User: How does a small helical binder hold on to a surface where exposed hydrophobic side chains lie among hydroxyl groups and an acid? The target is the Gll1955 protein from Gloeobacter.

Target sequence: MNAPPYSLAAKELANAEALQELIISLLVESLEEEQIDPEDIDLRQPLGSYGLSSVQALVLLGKLEKQVGFALSPTVLWNYPTIQALAGWLVEEIEAAAHRQEI

Starting binder: MSRLERLIQRLFRILGKISDPEVRRIFRKLARNMVRAGAAAGDYARFIDMVLDELRMRGIDPEVIRELEELRREFLRLARQ

Structure prediction before any mutation:
């Protein structure tokens, strides 16, 4: 059984822990000047509380979009403002996309 | 055409005036994503705040900034109805 070439990475990311790690890495990258230890990041703290500018948040969203392979609206950040919430929502969206391909 | 749709068309016209091509590309793409997601008028006002922050930080496009400030007020007015 062969996974579709593009969606293989997405299926590997259909895991809340993997998505949390991805979002953490993007957050640390966005805040490079702050040199934040990834181990100190609280999954339940709002992303905006880490001092991201509006531009940094939108750039992070764009990088996340490229990783998951589907369009992401900025409203997602407002509705799912923590790493935990955003990752949870992404898992559901990735799983939904995978199920459409099986039908 | 609804009032929201008219304001969204105005938003795309104004975003097209951003002088920096990469900034223009990013914000136009995100605006399209918002349309696909069915974003509400208040969401567009919040989005405009992000665009304004970027343009002000870079010190570019003062006329675009003025147009966005006016459009932001229109989206907020619509959101209150």
């Amino acid at each position: 059984m062969n996974a579709p070439p593009y969606s293989l990475a997405a299926k590997e990311l259909a895991n809340a822990e993997a998505l949390q790690e991805l979002i953490i890495s993007l957050l640390v990258e966005s805040l490079e000047e702050e040199q934040i230890d990834p181990e100190d990041i609280d999954l339940r703290q709002p992303l905006g509380s880490y001092g991201l500018s509006s531009v940094q948040a939108l750039v992070l969203l764009g990088k996340l979009e490229k990783q998951v392979g589907f369009a992401l609206s900025p409203t997602v950040l407002w509705n799912y403002p923590t790493i935990q919430a955003l990752a949870g929502w992404l898992v559901e969206e990735i799983e939904a996309a995978a199920h459409r391909q099986e039908i | 055409m609804s009032r929201l749709e008219r304001l969204i068309q105005r938003l795309f016209r104004i975003l097209g005036k951003i002088s920096d091509p990469e900034v223009r590309r990013i914000f136009r793409k995100l605006a399209r994503n918002m349309v696909r997601a069915g974003a509400a008028a208040g969401d567009y006002a919040r989005f405009i705040d992000m665009v304004l922050d970027e343009l002000r930080m870079r010190g570019i496009d003062p006329e675009v900034i003025r147009e966005l400030e006016e459009l932001r007020r229109e989206f907020l007015r619509l959101a209150r109805q």

Expert: It has to cover the hydrophobic part while supplying partners for polar groups that lose their water. Here the binder's second and third helices face a mostly helical site, with V55, L58, P74 and W78 offering nonpolar surface and E65, S73 and T75 offering polar groups. All structures and binding outcomes here are computed, and none has been tested by experiment. Each candidate is compared with the reference, the best design so far.

User: What does F27V, in the second helix, do?

Expert: Predicted affinity is about the same. The binder's F27 rests against the target's L58, whereas the shorter valine only grazes it. That contact seems dispensable in this setting, but the starting design stays the reference.

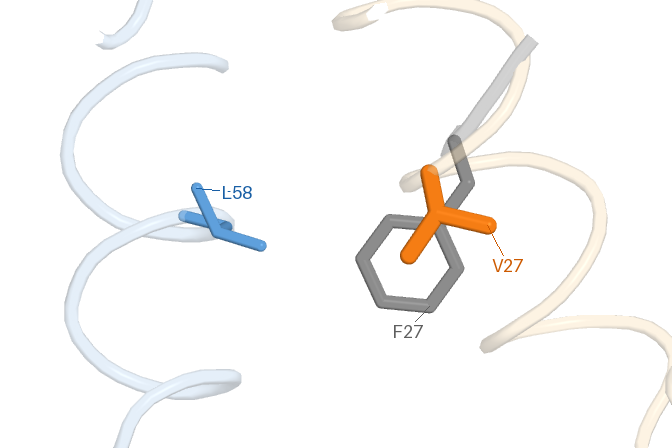
F27V beside the target's L58, with the old side chain in gray, the new one in orange and target residues in blue. Dashes in these pictures mark polar contacts in a single prediction; the description keeps to bonds found in a majority of the models.

User: And K29H, in the same helix?

Expert: This candidate is level with the reference by the score and is not kept. The binder's K29 forms a salt bridge with the target's E65, and histidine replaces it with a hydrogen bond. Either polar partner appears to serve.

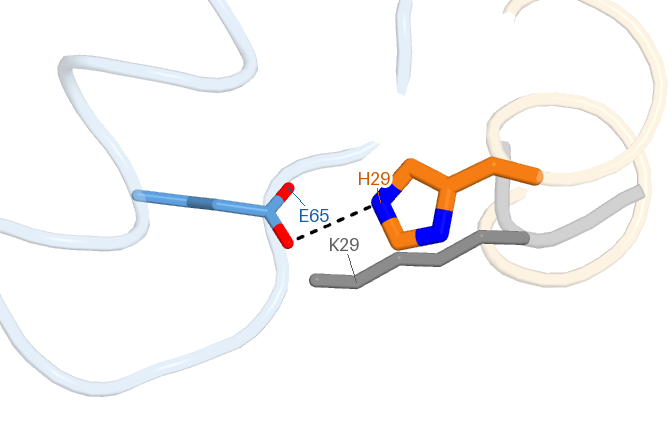
K29H with the target's E65.

User: How does R46M fare in the third helix?

Expert: It is predicted to bind worse. The binder's R46 lies against the target's W78, while the methionine variant cannot be placed reliably. Arginine can lay its flat, charged end on an aromatic ring and remain partly solvated, which methionine may be unable to imitate.

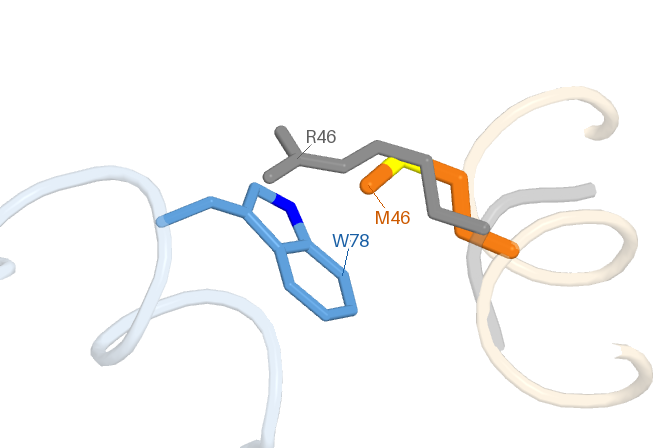
R46M next to the target's W78.

User: What about R46Y?

Expert: Tyrosine gives a poorer predicted binder too. Its binding arrangement is uncertain, so no new contact can be described. A ring is apparently no substitute for arginine's charge and flexible reach beside the target's W78, and R46 stays.

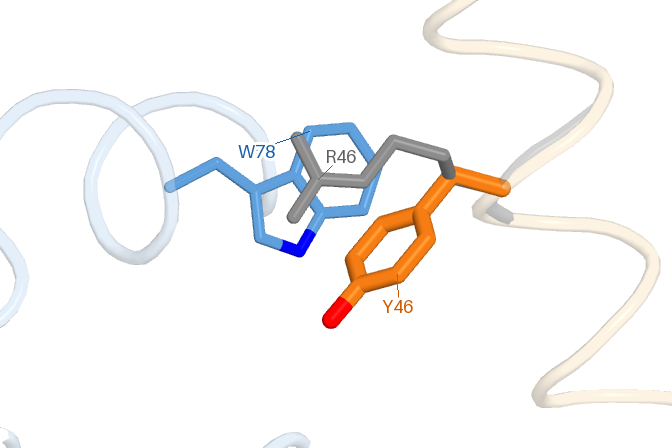
R46Y laid onto the earlier design's pose, near the target's W78.

User: What happens with E54Q, further along that helix?

Expert: The edit is predicted to destabilize the complex. The binder's E54 touches the target's V55, and with glutamine the model finds no dependable docking. The two side chains are similar in size, so charge may matter, though the contact with valine does not explain why.

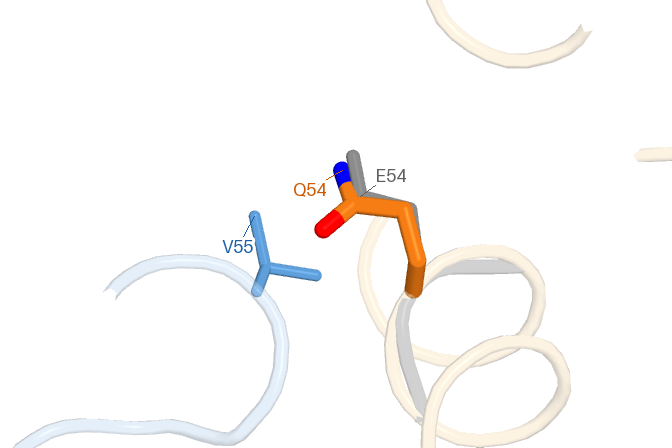
E54Q superimposed on the earlier design's pose, with the target's V55.

User: And A39E, in the loop between these helices?

Expert: Predicted affinity is higher. Alanine hardly reaches the target's T75, but glutamate sits against it and hydrogen-bonds to both S73 and T75. A carboxylate is a good acceptor for such hydroxyls, which plausibly outweighs two losses elsewhere: the binder's N33 leaves the target's S73, and its M34 leaves W78. This candidate becomes the reference.

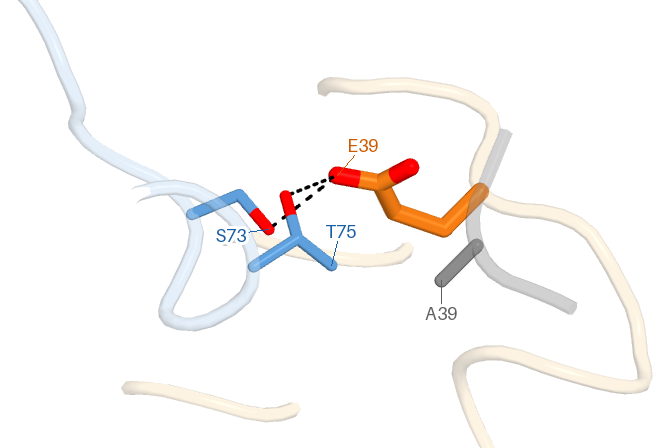
A39E with the target's S73 and T75.

User: What does E39K do at that same position?

Expert: It is predicted to bind much worse. The glutamate's hydrogen bonds to the target's S73 and T75 give way to a complex with no trustworthy arrangement. Lysine reverses the charge and cannot accept hydrogen bonds, which suggests that length and polarity alone are not enough. E39 is retained.

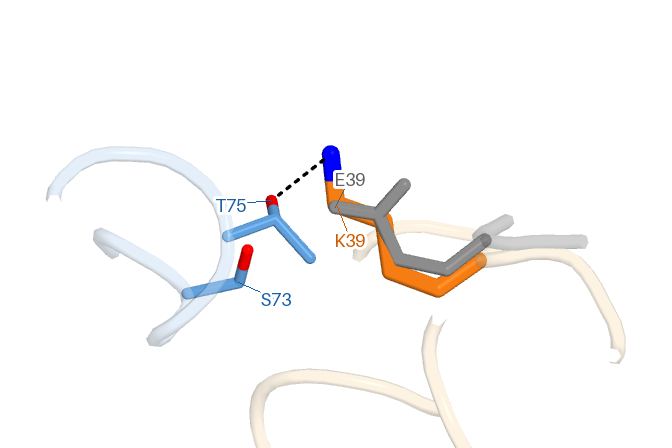
E39K facing the target's S73 and T75.

User: How about N33W, in the second helix?

Expert: By the score it is far inferior. The binder's N33 hydrogen-bonds to the target's E65 and to the backbone of L72, and also nestles against L72. The tryptophan variant has no reliable placement. A bulky ring probably neither fits this spot nor reproduces the small amide's bonding.

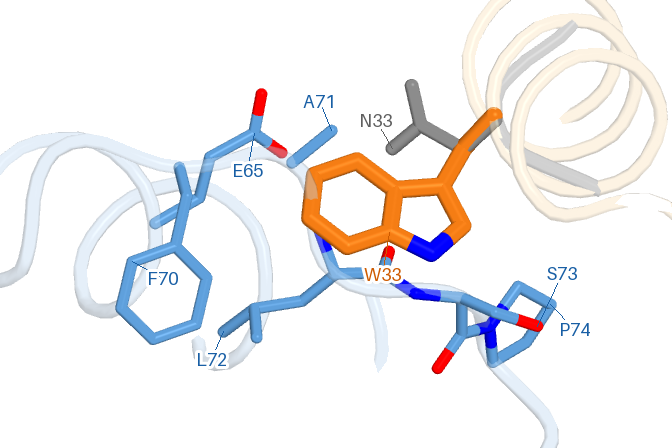
N33W overlaid on the earlier design's pose, among the target's E65, F70, A71, L72, S73 and P74.

User: What if F27V is made now, with E39 present?

Expert: This time predicted affinity is much lower. In this reference the binder's F27 touches the target's V55 as well as L58, and valine leaves the docking unresolved. The ring may carry more of the interface now, although the contacts only partly explain so large a difference. An edit that is neutral in one background need not be neutral in another.

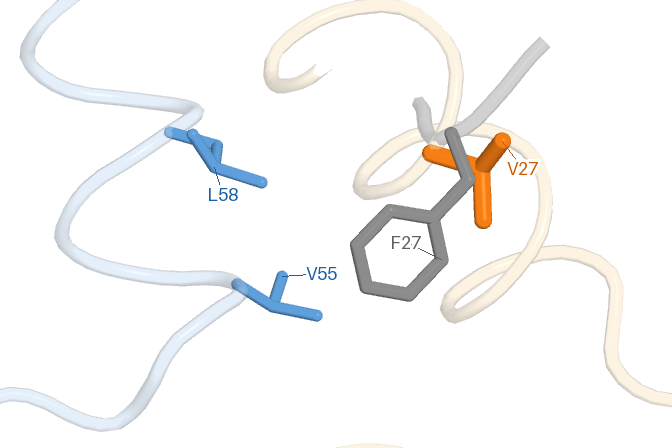
F27V mapped onto the earlier design's pose, with the target's V55 and L58.

User: What comes of V51I, in the third helix?

Expert: It makes a better predicted binder. Neither valine nor isoleucine keeps steady contact with the target, but the binder's I26 now meets the target's L58. The extra methylene may adjust how the binder's helices sit together, so any benefit is probably indirect. The reference now carries A39E+V51I.

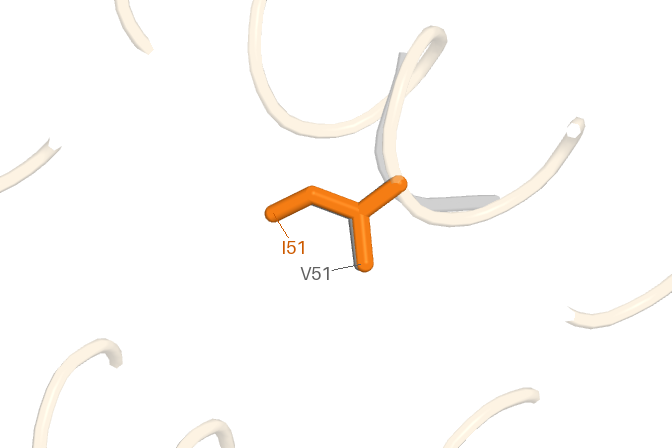
V51I, with no target residue close enough to be drawn.

User: And R46P?

Expert: Proline is predicted to destabilize the complex severely. It still touches the target's W78, as arginine does, so the contact alone does not account for the result. Like methionine and tyrosine it lacks the positive charge, and it also removes a backbone hydrogen-bond donor, probably straining the helix.

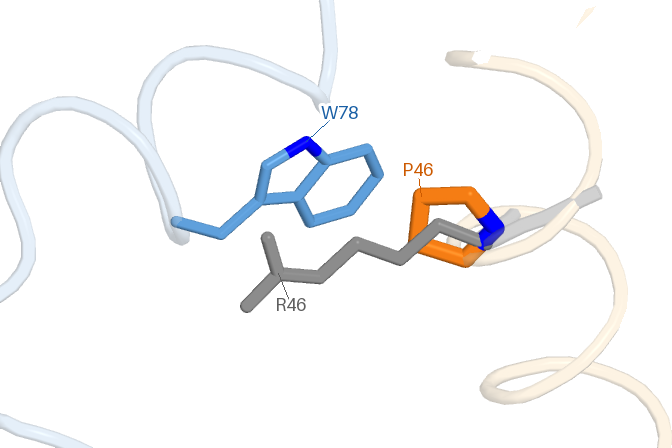
R46P against the target's W78.

User: What about its neighbor, with F47W?

Expert: That candidate is a far poorer predicted binder. The binder's F47 contacts the target's P74, and tryptophan keeps that contact while reaching L58 too. Touching more of the target is no guarantee of a better fit, and the larger ring may crowd the surrounding side chains. F47 stays.

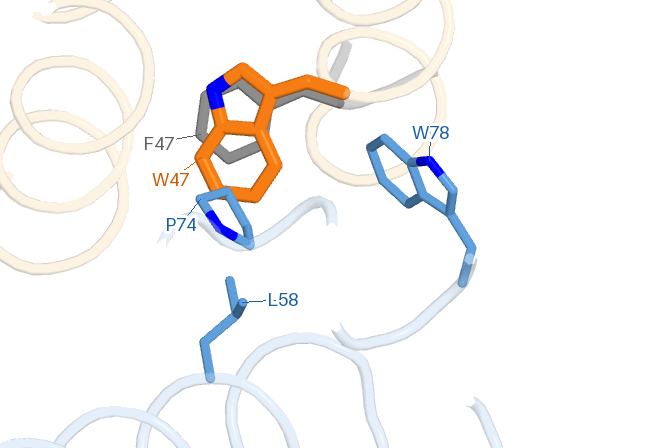
F47W with the target's L58, P74 and W78.

User: How does R36I, in the second helix, compare?

Expert: It is inferior by the score. Both side chains touch the target's A71, but contacts vanish elsewhere: the binder's I26 parts from the target's L58, M50 no longer rests on the target's S54, and the binder's E54 loses a hydrogen bond to the backbone of V55. The branched side chain may shift the whole binder a little.

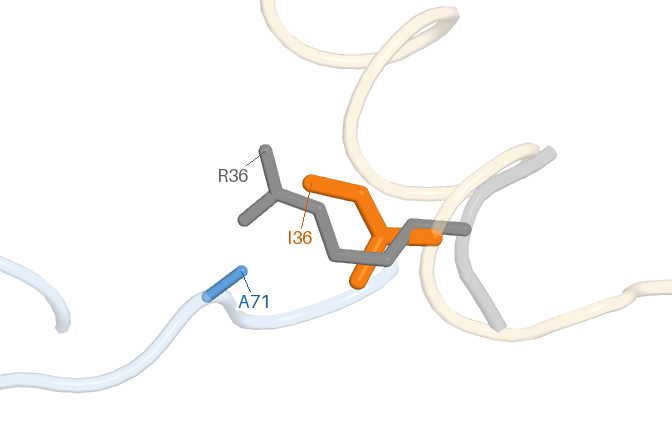
R36I beside the target's A71.

User: What is the effect of L30F, in that helix too?

Expert: It is predicted to stabilize the complex greatly. Leucine touches the target's L58 and P74, while phenylalanine extends to L61 and G62 as well. The binder's I26 also gains contact with the target's V55. Glycine has no side chain, so G62 probably leaves a hollow that the ring can fill. The new reference is A39E+V51I+L30F.

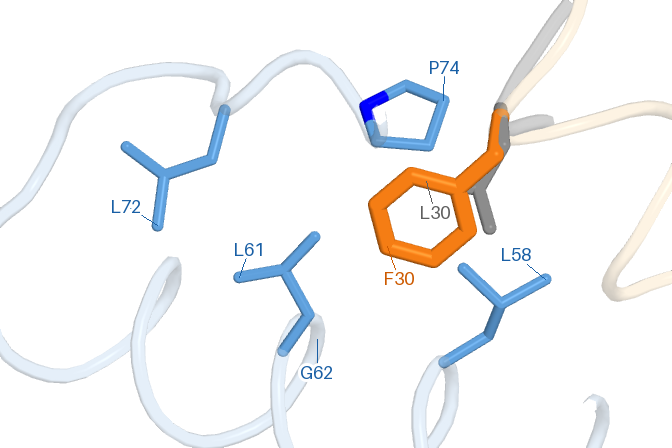
L30F among the target's L58, L61, G62, L72 and P74.

User: And M50L, in the third helix?

Expert: Predicted binding is essentially unchanged. Leucine preserves the backbone hydrogen bond to the target's S54 and the contacts with S54 and W78, but gives up L58. Methionine's reach to L58 seems unnecessary here, though with no gain the reference keeps M50.

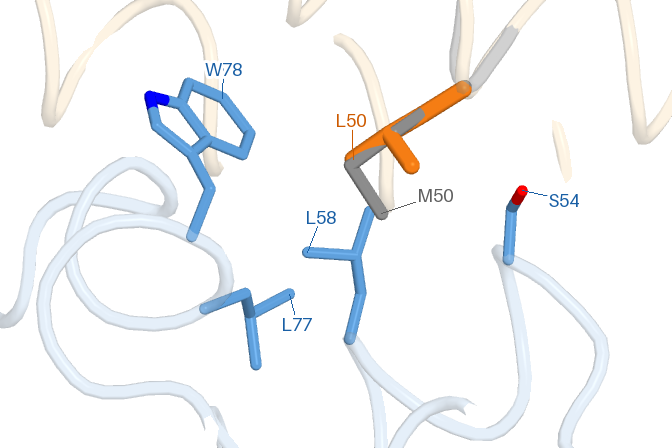
M50L with the target's S54, L58, L77 and W78.

User: What does F30M do?

Expert: It roughly ties with the reference by the score. Methionine keeps the contacts with the target's L58, L61 and P74 and loses G62. So neither aromaticity nor touching G62 looks essential. Reaching L61, which both residues do and leucine does not, is the likelier source of their advantage. F30 remains.

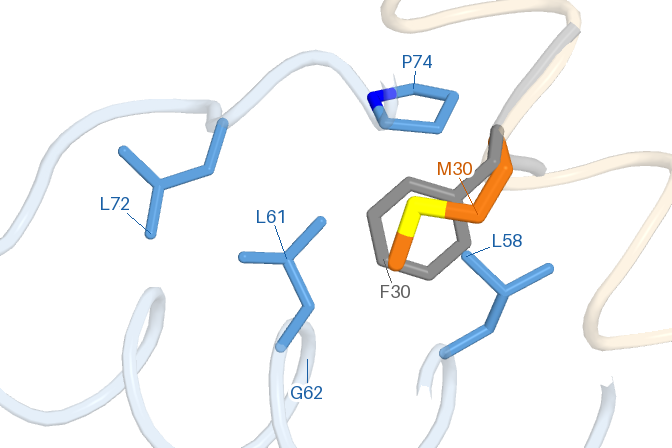
F30M among the target's L58, L61, G62, L72 and P74.

User: Which design comes out best overall?

Expert: The one carrying L30F+A39E+V51I, which is predicted to bind far better than the start and has a confidently modelled interface.

Final binder: MSRLERLIQRLFRILGKISDPEVRRIFRKFARNMVRAGEAAGDYARFIDMILDELRMRGIDPEVIRELEELRREFLRLARQ

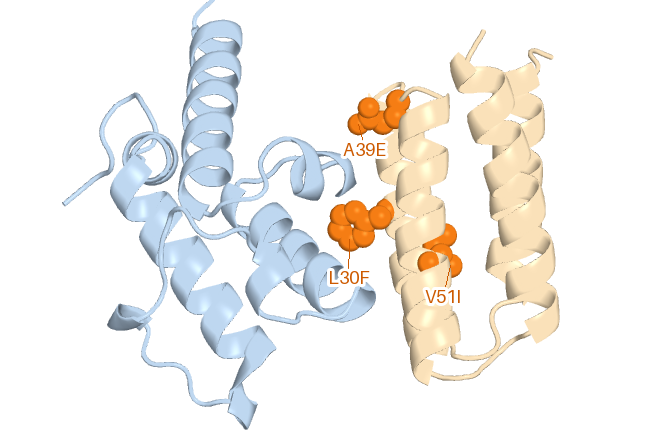
The whole final complex, with the target in pale blue, the binder in pale orange and side chains that differ from the start as orange spheres.

User: What does this target want from a binder, then?

Expert: The predictions favor a hydrophobic center with well-matched polar groups around it. Binder position 30 does best with a nonpolar side chain, phenylalanine or methionine, that spans the target's L58, L61 and P74. Around it they favor phenylalanine at 27 and 47, methionine or leucine at 50, and isoleucine at 51, away from direct contact.

Among the binder's polar positions, they favor glutamate at 39 for the target's S73 and T75, asparagine at 33 for E65 and the L72 backbone, and lysine or histidine at 29 for E65. The binder's R36, R46 and E54 are also preferred, facing the target's A71, W78 and V55 respectively.

They disfavor tryptophan at 33 or 47, lysine at 39, isoleucine at 36, glutamine at 54, and methionine, tyrosine or especially proline at 46. Shrinking F27 to valine is also best avoided once E39 is in place.